Engineer: What surface does this minibinder cover on its target, a bacterial Rrf2 family transcriptional regulator?

Target: MRLINRNTDYAIKALLHIAGNSSGRFPVSGLSDVLKIPHPFLRKILQVLQKEGILLSSKGKGGGFALAIPPKRIYLTDVMKIFQGSLELDHCLYRKELCPDIKTCPLRRKILSLEKRFVQELASITIQSLLDDKP

Starting binder: MTKEQVIEIAEQIVEELKKYSTEDAELFREMLEFFAEAEEEDDEEDNPDGEEVTDEHYREAALFFLQEGVELNEKLGEEYLRKMKRVLA

Here is the predicted structure of the unmutated complex.
Amino acid sequence: MRLINRNTDYAIKALLHIAGNSSGRFPVSGLSDVLKIPHPFLRKILQVLQKEGILLSSKGKGGGFALAIPPKRIYLTDVMKIFQGSLELDHCLYRKELCPDIKTCPLRRKILSLEKRFVQELASITIQSLLDDKP
Amino acid sequence: MTKEQVIEIAEQIVEELKKYSTEDAELFREMLEFFAEAEEEDDEEDNPDGEEVTDEHYREAALFFLQEGVELNEKLGEEYLRKMKRVLA
Repeated sequence: MRLINRNTDYAIKALLHIAGNSSGRFPVSGLSDVLKIPHPFLRKILQVLQKEGILLSSKGKGGGFALAIPPKRIYLTDVMKIFQGSLELDHCLYRKELCPDIKTCPLRRKILSLEKRFVQELASITIQSLLDDKP
Repeated sequence: MTKEQVIEIAEQIVEELKKYSTEDAELFREMLEFFAEAEEEDDEEDNPDGEEVTDEHYREAALFFLQEGVELNEKLGEEYLRKMKRVLA
């Protein structure tokens, strides 16, 4: 089951590296080597993040990308929206046609409650929270 | 190798994935279409370090797409991966 597509995953990996070393500027080649993402693919990801206001670029020799906003303001769901669109969880855990009347189906009510908590937890994830959860 | 050659190889991978899983082929195509989109490179903000993309960078991208395809669906198998790595070597 795919919650996060490949583009989103690579964008998060790049953001984690940049945020974990926030005092520097990050040229594409350096990030490419560390992240094992091909240069032309990674450049495209970083350009999109810059155009969306998540990264800043600095031109010239010694230039590169840096965070435009603090990691605590960079939500996973915002990055997902950029690279894969709106979150889709419909029919993830329980199919409506199996038990259409929620008032009379305790199993469906429990499953819908779990889905709601999952969405709430997902919406709380920021780049900062991911950095804080590192081993 | 050129960007167009990378795209051609990746499109072949899409067609191979379709034989086993439409979902896997669509996942791969999302990545390919993102890679293939035209870049706005005439703005210094889009290429802040000024580094040129080389033929070797594109060869690495082709190998990357090959590996991504196999990771999405193991049924592509070692033989397809081996065959394409020889072509790209």

Analyst: It covers the target's N-terminal segment, a helical patch around Pro40 and Phe41, and nearby strands and loops, with many arginines and lysines along the way. The binder meets this surface with its second and third helices and the acidic loop between them. Every effect reflects a model's assessment of the interface, so structures and outcomes alike are computed rather than measured.

Engineer: With the starting binder as the reference, what does L27N/E44F/H57I do?

Analyst: It ranks far lower. In the binder's second helix, Asn27 only grazes target Arg2, which leucine lay against. In the loop, Phe44 gives up glutamate's salt bridge to target Lys59, while Ile57 in the third helix shifts from target His39 to Pro40. Binder Asp46 also loses its salt bridge to target Lys51, so a loosened loop may be part of the cost.

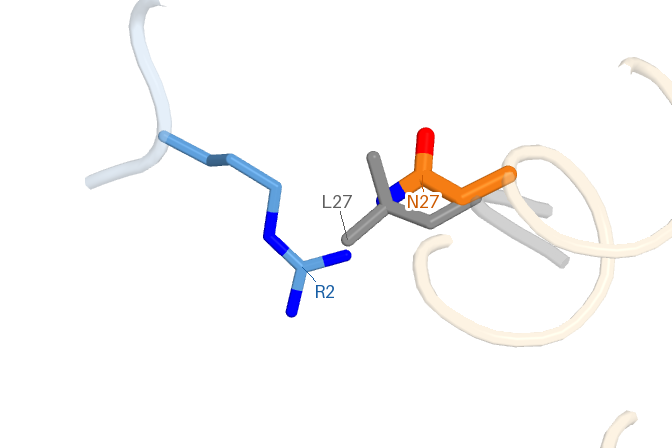
L27N beside target Arg2, with the old side chain gray, the new one orange and target residues blue. Each close-up shows one of several predicted models, with close polar atoms joined by dashes; some don't hold up in repeat predictions, and the text doesn't count them.

Engineer: And E30A/E44Q?

Analyst: This pair is predicted to weaken binding. Binder Ala30, in the second helix, cannot keep the salt bridge to target Arg2, and Gln44 hardly reaches target Lys59. Both mutations remove a negative charge facing a positive one, a plausible cause, though their shares are unknown.

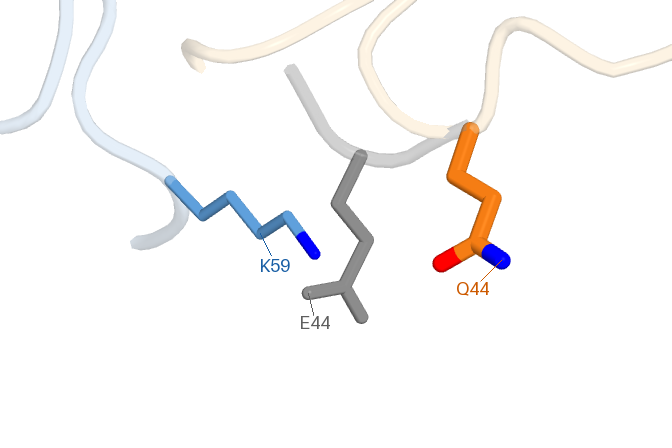
E44Q with target Lys59.

Engineer: How does L27E/F64W compare?

Analyst: It ranks higher and becomes the reference. Binder Glu27 still lies along target Arg2, but now also meets Arg6 and forms salt bridges with both. Trp64, in the third helix, covers the same target residues as phenylalanine did, Tyr10, Pro38 and Phe41, with a larger ring. Charge pairing, fuller packing or both could be responsible.

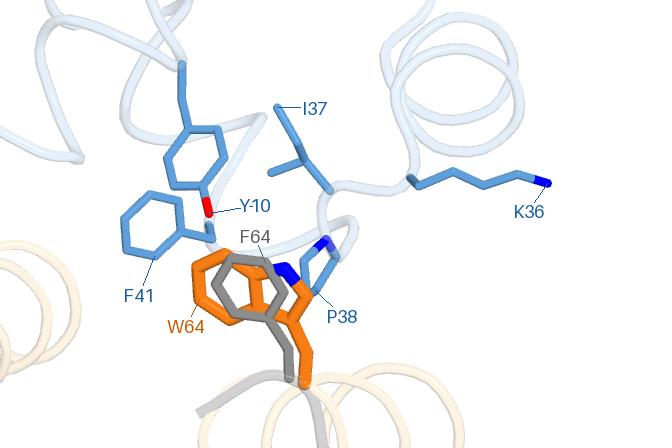
F64W among target Tyr10, Pro38 and Phe41.

Engineer: What about E27D/P48D/V53D?

Analyst: It is predicted to bind more weakly. The shorter binder Asp27 keeps the salt bridge to target Arg2 but loses Arg6. In the loop, Asp48 and Asp53 both pair with target Arg43, yet position 48 gives up proline's packing against target Ser57 and Gly64. The new salt bridges apparently fail to offset what is lost.

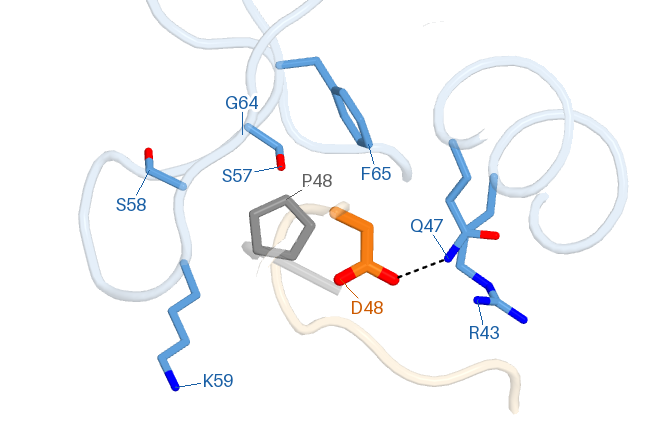
P48D near target Arg43, Gln47, Ser57, Gly64 and Phe65.

Engineer: What happens with F34L/H57N/L66V?

Analyst: It ranks better, and these mutations join Glu27 and Trp64 in the reference. Binder Leu34, in the second helix, retains target Phe41 and Lys44 but drops phenylalanine's contacts with Asn7, Ile45, Val48 and Phe83. Asn57 still meets target His39, and position 66 stays away from the target. Binder Glu27 and Glu30 gain hydrogen bonds to target Arg6 and Asn7, respectively. Perhaps the smaller leucine lets the helix settle differently, but no mutation is isolated.

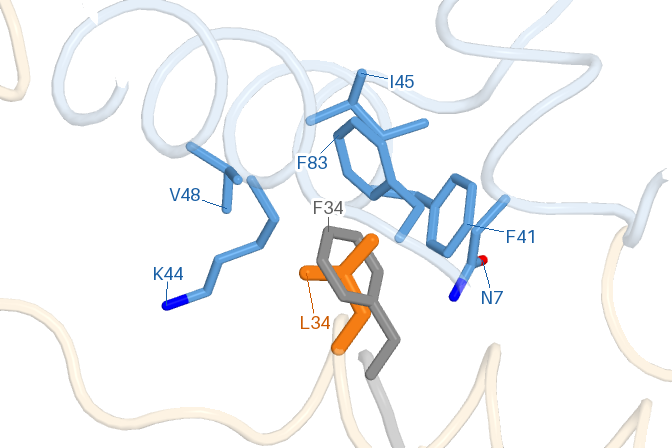
F34L with target Asn7, Phe41, Lys44, Ile45, Val48 and Phe83.

Engineer: Where does E27D/N47Y/P48D land?

Analyst: It ranks lower. Binder Asp27 loses the salt bridge to target Arg2. In the loop, Tyr47 trades a hydrogen bond to target Arg43 for contacts with Gln47, Gln50, Ser57 and Phe65, while Asp48 leaves proline's site for target His39. Binder Glu45 loses its hydrogen bonds too, suggesting an unhelpful rearrangement of the loop.

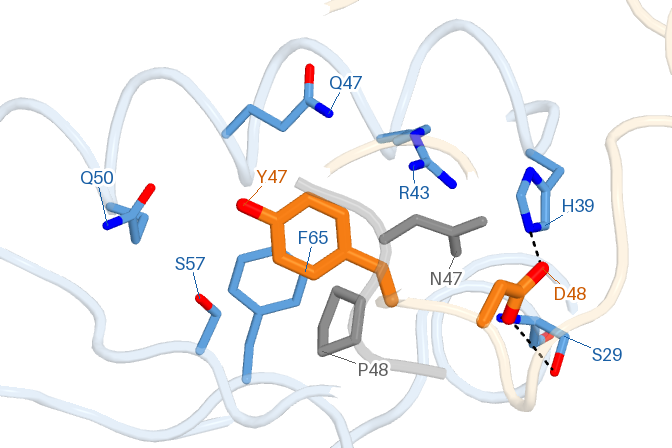
P48D and N47Y near target His39, Arg43, Gln47, Gln50, Ser57 and Phe65, with the old binder overlaid on the new pose.

Engineer: And E30Q/A38G?

Analyst: It ranks about the same, so the reference stands. Binder Gln30 preserves glutamate's hydrogen bonds with target Asn5 and Asn7, and loop position 38 only brushes target Lys44 either way. In this setting, position 30 seems to need no charge, since an amide makes the same bonds.

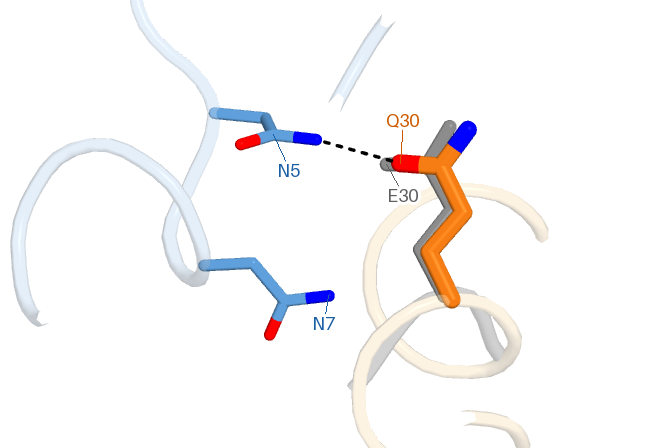
E30Q with target Asn5 and Asn7.

Engineer: What does the model make of E27D/D46E/V53D?

Analyst: It is less likely to bind, by the model. Binder Asp27 keeps glutamate's contacts, and Glu46 keeps its links to target Gln47 and Lys51 with added packing. Asp53 stays against target Pro40 and gains bonds to His39 and Arg43. Binder Glu45 loses its hydrogen bond to target Gln50, but otherwise the contacts do little to explain the decline.

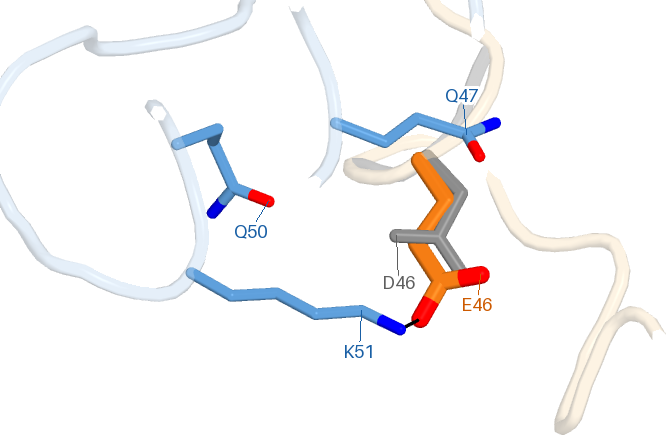
D46E with target Gln47, Gln50 and Lys51.

Engineer: How about E27S/M31S/E45M?

Analyst: It ranks far worse. Binder Ser27 is uncharged and scarcely reaches target Arg2. Ser31, one helical turn along, keeps target Phe41 and gains a hydrogen bond to Asn7, but loses methionine's packing against Arg6. Met45 rests against target Gln50 without glutamate's hydrogen bonds to Gln50 and Ser57. The helix and loop probably both lose grip.

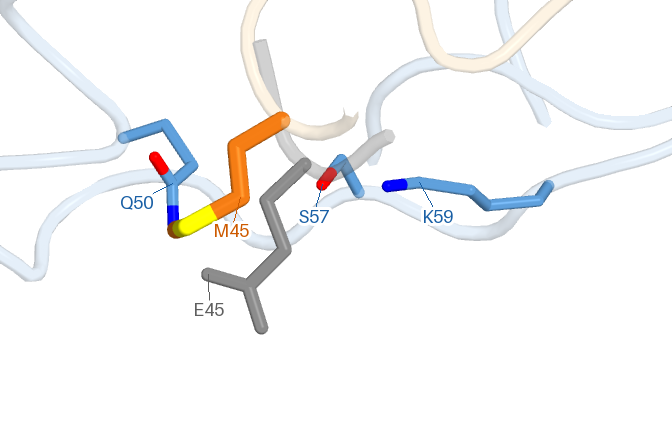
E45M near target Gln50, Ser57 and Lys59.

Engineer: What comes of E45N/E51P/E71Q?

Analyst: It is predicted to bind much more weakly. Binder Asn45 keeps the bond to target Ser57 but loses Gln50. Glu51, also in the loop, had a hydrogen-bond network with target Ser29, His39 and Arg43, and proline keeps none of it. Gln71, in the third helix, gives up a salt bridge to target Arg6. Position 51 loses most, though all three may contribute.

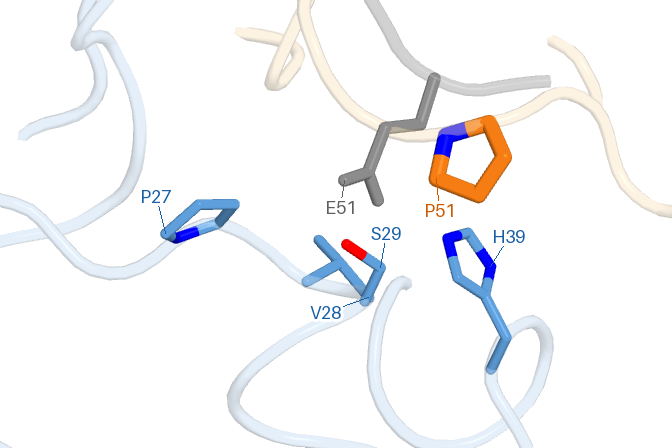
E51P near target Ser29 and His39.

Engineer: And E27D/D46E, with Val53 left alone?

Analyst: This also ranks lower, so the earlier decline did not require V53D. Binder Asp27 still engages target Arg2, Asn5 and Arg6, and Glu46 still engages Gln47 and Lys51. Binder Glu37 loses a backbone hydrogen bond with target Lys44, but the contacts offer no clear cause. Swapping one acid for another may alter geometry even when the partners stay the same.

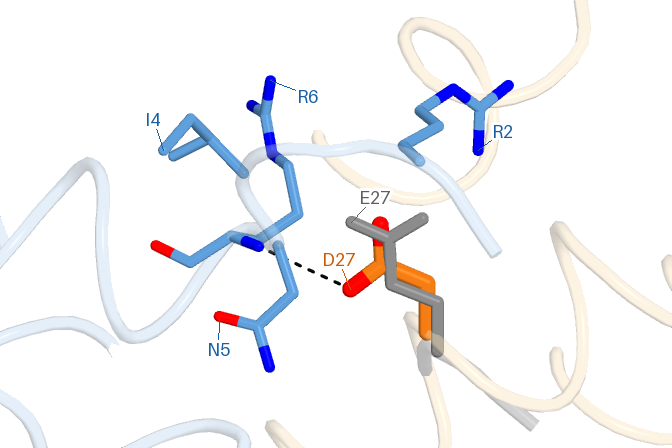
E27D with target Arg2, Asn5 and Arg6.

Engineer: What does E27Y/L34E/E44I give?

Analyst: It ranks far lower. Binder Tyr27 touches target Arg2 and hydrogen-bonds to Arg6, but cannot form a salt bridge. Glu34 abandons leucine's packing against target Phe41 and Lys44 for a hydrogen bond to Asn7, and Ile44 lets go of target Lys59. The likely trouble is charge removed beside basic residues and added beside a hydrophobic patch.

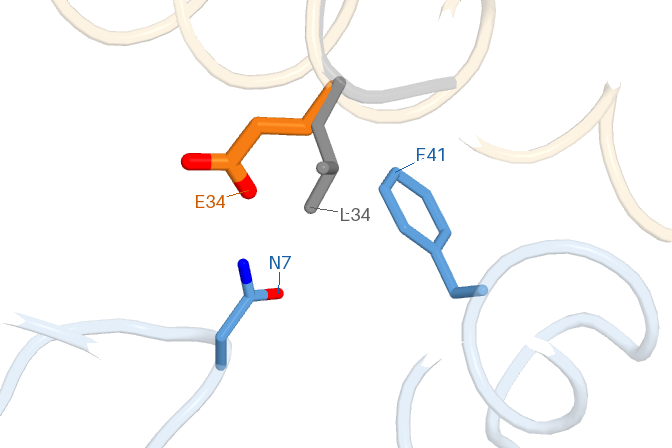
L34E near target Asn7 and Phe41, with the old binder superimposed on the new pose.

Engineer: How does M31I/D46I/L72V fare?

Analyst: It is predicted to weaken binding. Binder Ile31 keeps methionine's partners, target Arg6 and Phe41, and position 72 in the third helix remains peripheral. Ile46 lies against target Gln47 but loses the backbone hydrogen bond there and the salt bridge to Lys51. That is the most visible suspect, although binder Glu27 also rearranges its contacts.

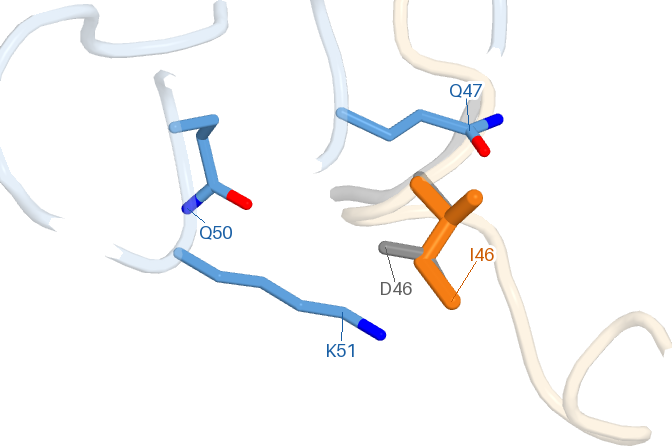
D46I with target Gln47, Gln50 and Lys51.

Engineer: And F35N/E39Q?

Analyst: The pair ranks much worse. Binder Phe35, in the second helix, covered target Pro40 and Phe41, whereas asparagine reaches only Phe41, and neighboring Leu34 loses that ring. In the loop, Gln39 replaces a salt bridge to target Lys44 with a hydrogen bond. Thinner hydrophobic cover and the missing charge could each matter.

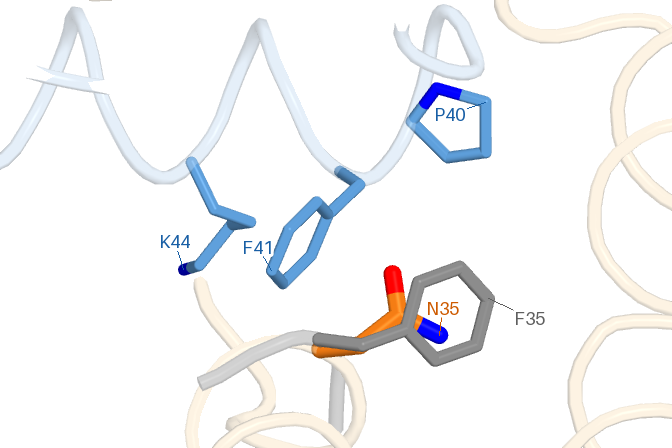
F35N near target Pro40, Phe41 and Lys44.

Engineer: What is the effect of E27L/E51R/E60Y?

Analyst: The design is less likely to bind, by the model. Binder Leu27 touches target Arg2 and Asn5 but loses the salt bridge and the hydrogen bond to Arg6. Arg51 holds target Ser29 but drops His39 and Arg43, bringing positive charge to a basic surface. Tyr60, in the third helix, adds packing against target Pro38, apparently too little to compensate.

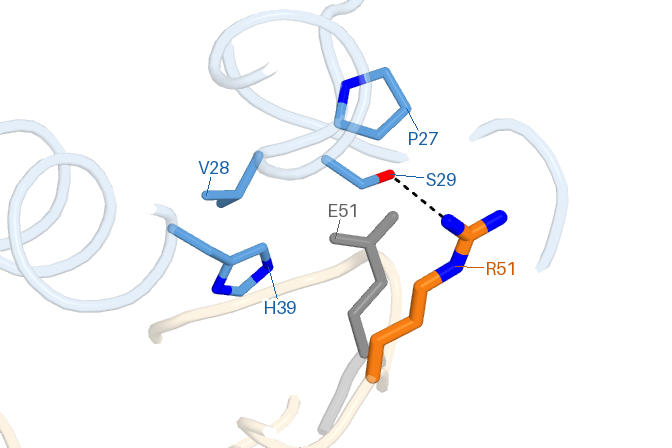
E51R near target Ser29 and His39.

Engineer: What about E30H/W64Y?

Analyst: It is predicted to bind far more weakly. Binder His30 keeps the backbone hydrogen bond with target Asn7 but loses Asn5. Tyr64 retains tryptophan's partners and adds a hydrogen bond to target Tyr10, while binder Glu71 loses its salt bridge to Arg6. Both new rings may fit less well, but these modest changes only partly explain so large a drop.

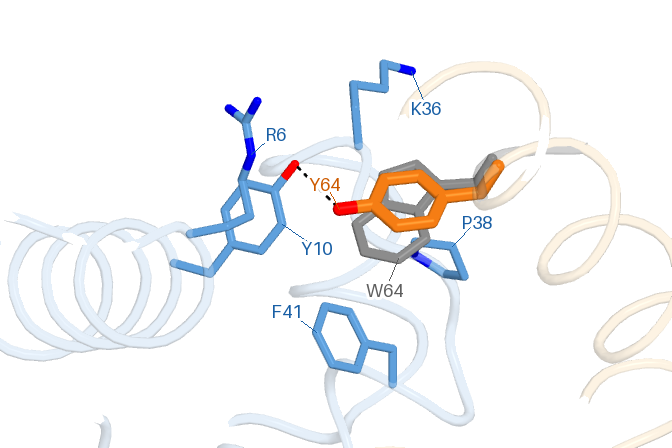
W64Y among target Arg6, Tyr10, Pro38 and Phe41.

Engineer: And M31F/N57H/L72F?

Analyst: It ranks lower. Binder Phe31 adds target Tyr10 to methionine's contacts, Phe72 settles against target Arg6, and His57 meets His39 as asparagine did. However, binder Glu27 and Glu30 lose their hydrogen bonds to target Arg6 and Asn5, respectively. The added bulk may disturb that polar network.

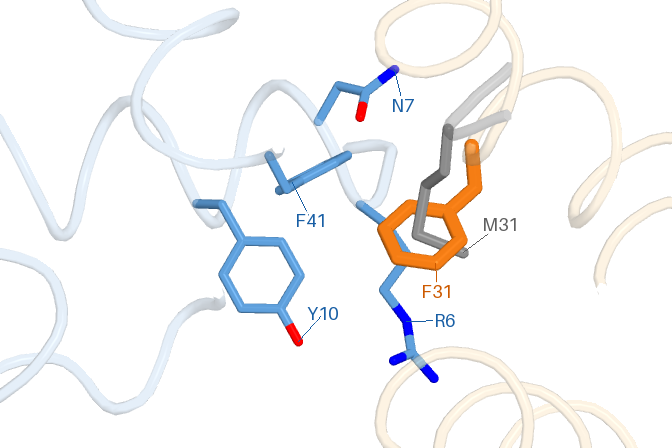
M31F with target Arg6, Asn7, Tyr10 and Phe41.

Engineer: Which design is best overall?

Analyst: The reference carrying L27E/F34L/H57N/F64W/L66V. It ranks far higher than the starting binder, and its predicted interface is confident.

Final binder: MTKEQVIEIAEQIVEELKKYSTEDAEEFREMLELFAEAEEEDDEEDNPDGEEVTDENYREAALWFVQEGVELNEKLGEEYLRKMKRVLA

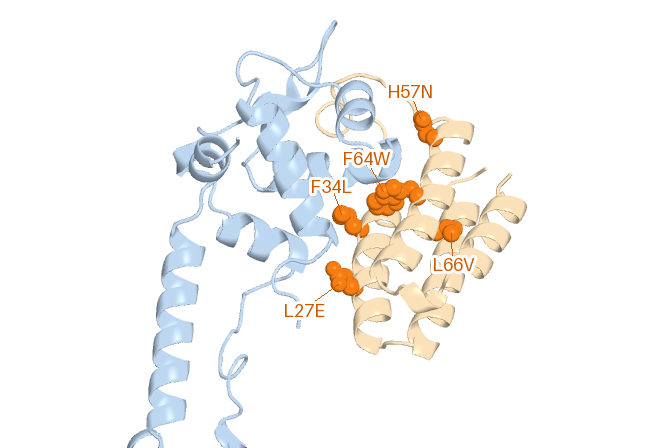
The whole final complex, with the target pale blue, the binder pale orange and side chains that differ from the start as orange spheres.

Engineer: So what does this target want from a binder?

Analyst: The predictions favor a hydrophobic center surrounded by acidic and polar groups, though mutations came in groups, so individual preferences are inferences. Binder Met31, Leu34, Phe35 and Trp64 together cover target Phe41 and its neighbors, including Tyr10, Pro38 and Pro40. Binder Glu27, Glu68 and Glu71 meet target Arg2 and Arg6, while position 30 accepts glutamate or glutamine to bond with Asn5 and Asn7.

In the binder's loop, the model favors acids at 39, 44 and 46, facing target Lys44, Lys59 and Lys51. It also favors Glu45 and Glu51 for hydrogen bonding, and Pro48 against target Ser57, Gly64 and Phe65.

The predictions argue against small polar or charged residues in the hydrophobic center, stripping the acids that form salt bridges, and shortening Glu27. Extra contacts alone are a poor guide, since several designs gain them and still rank lower.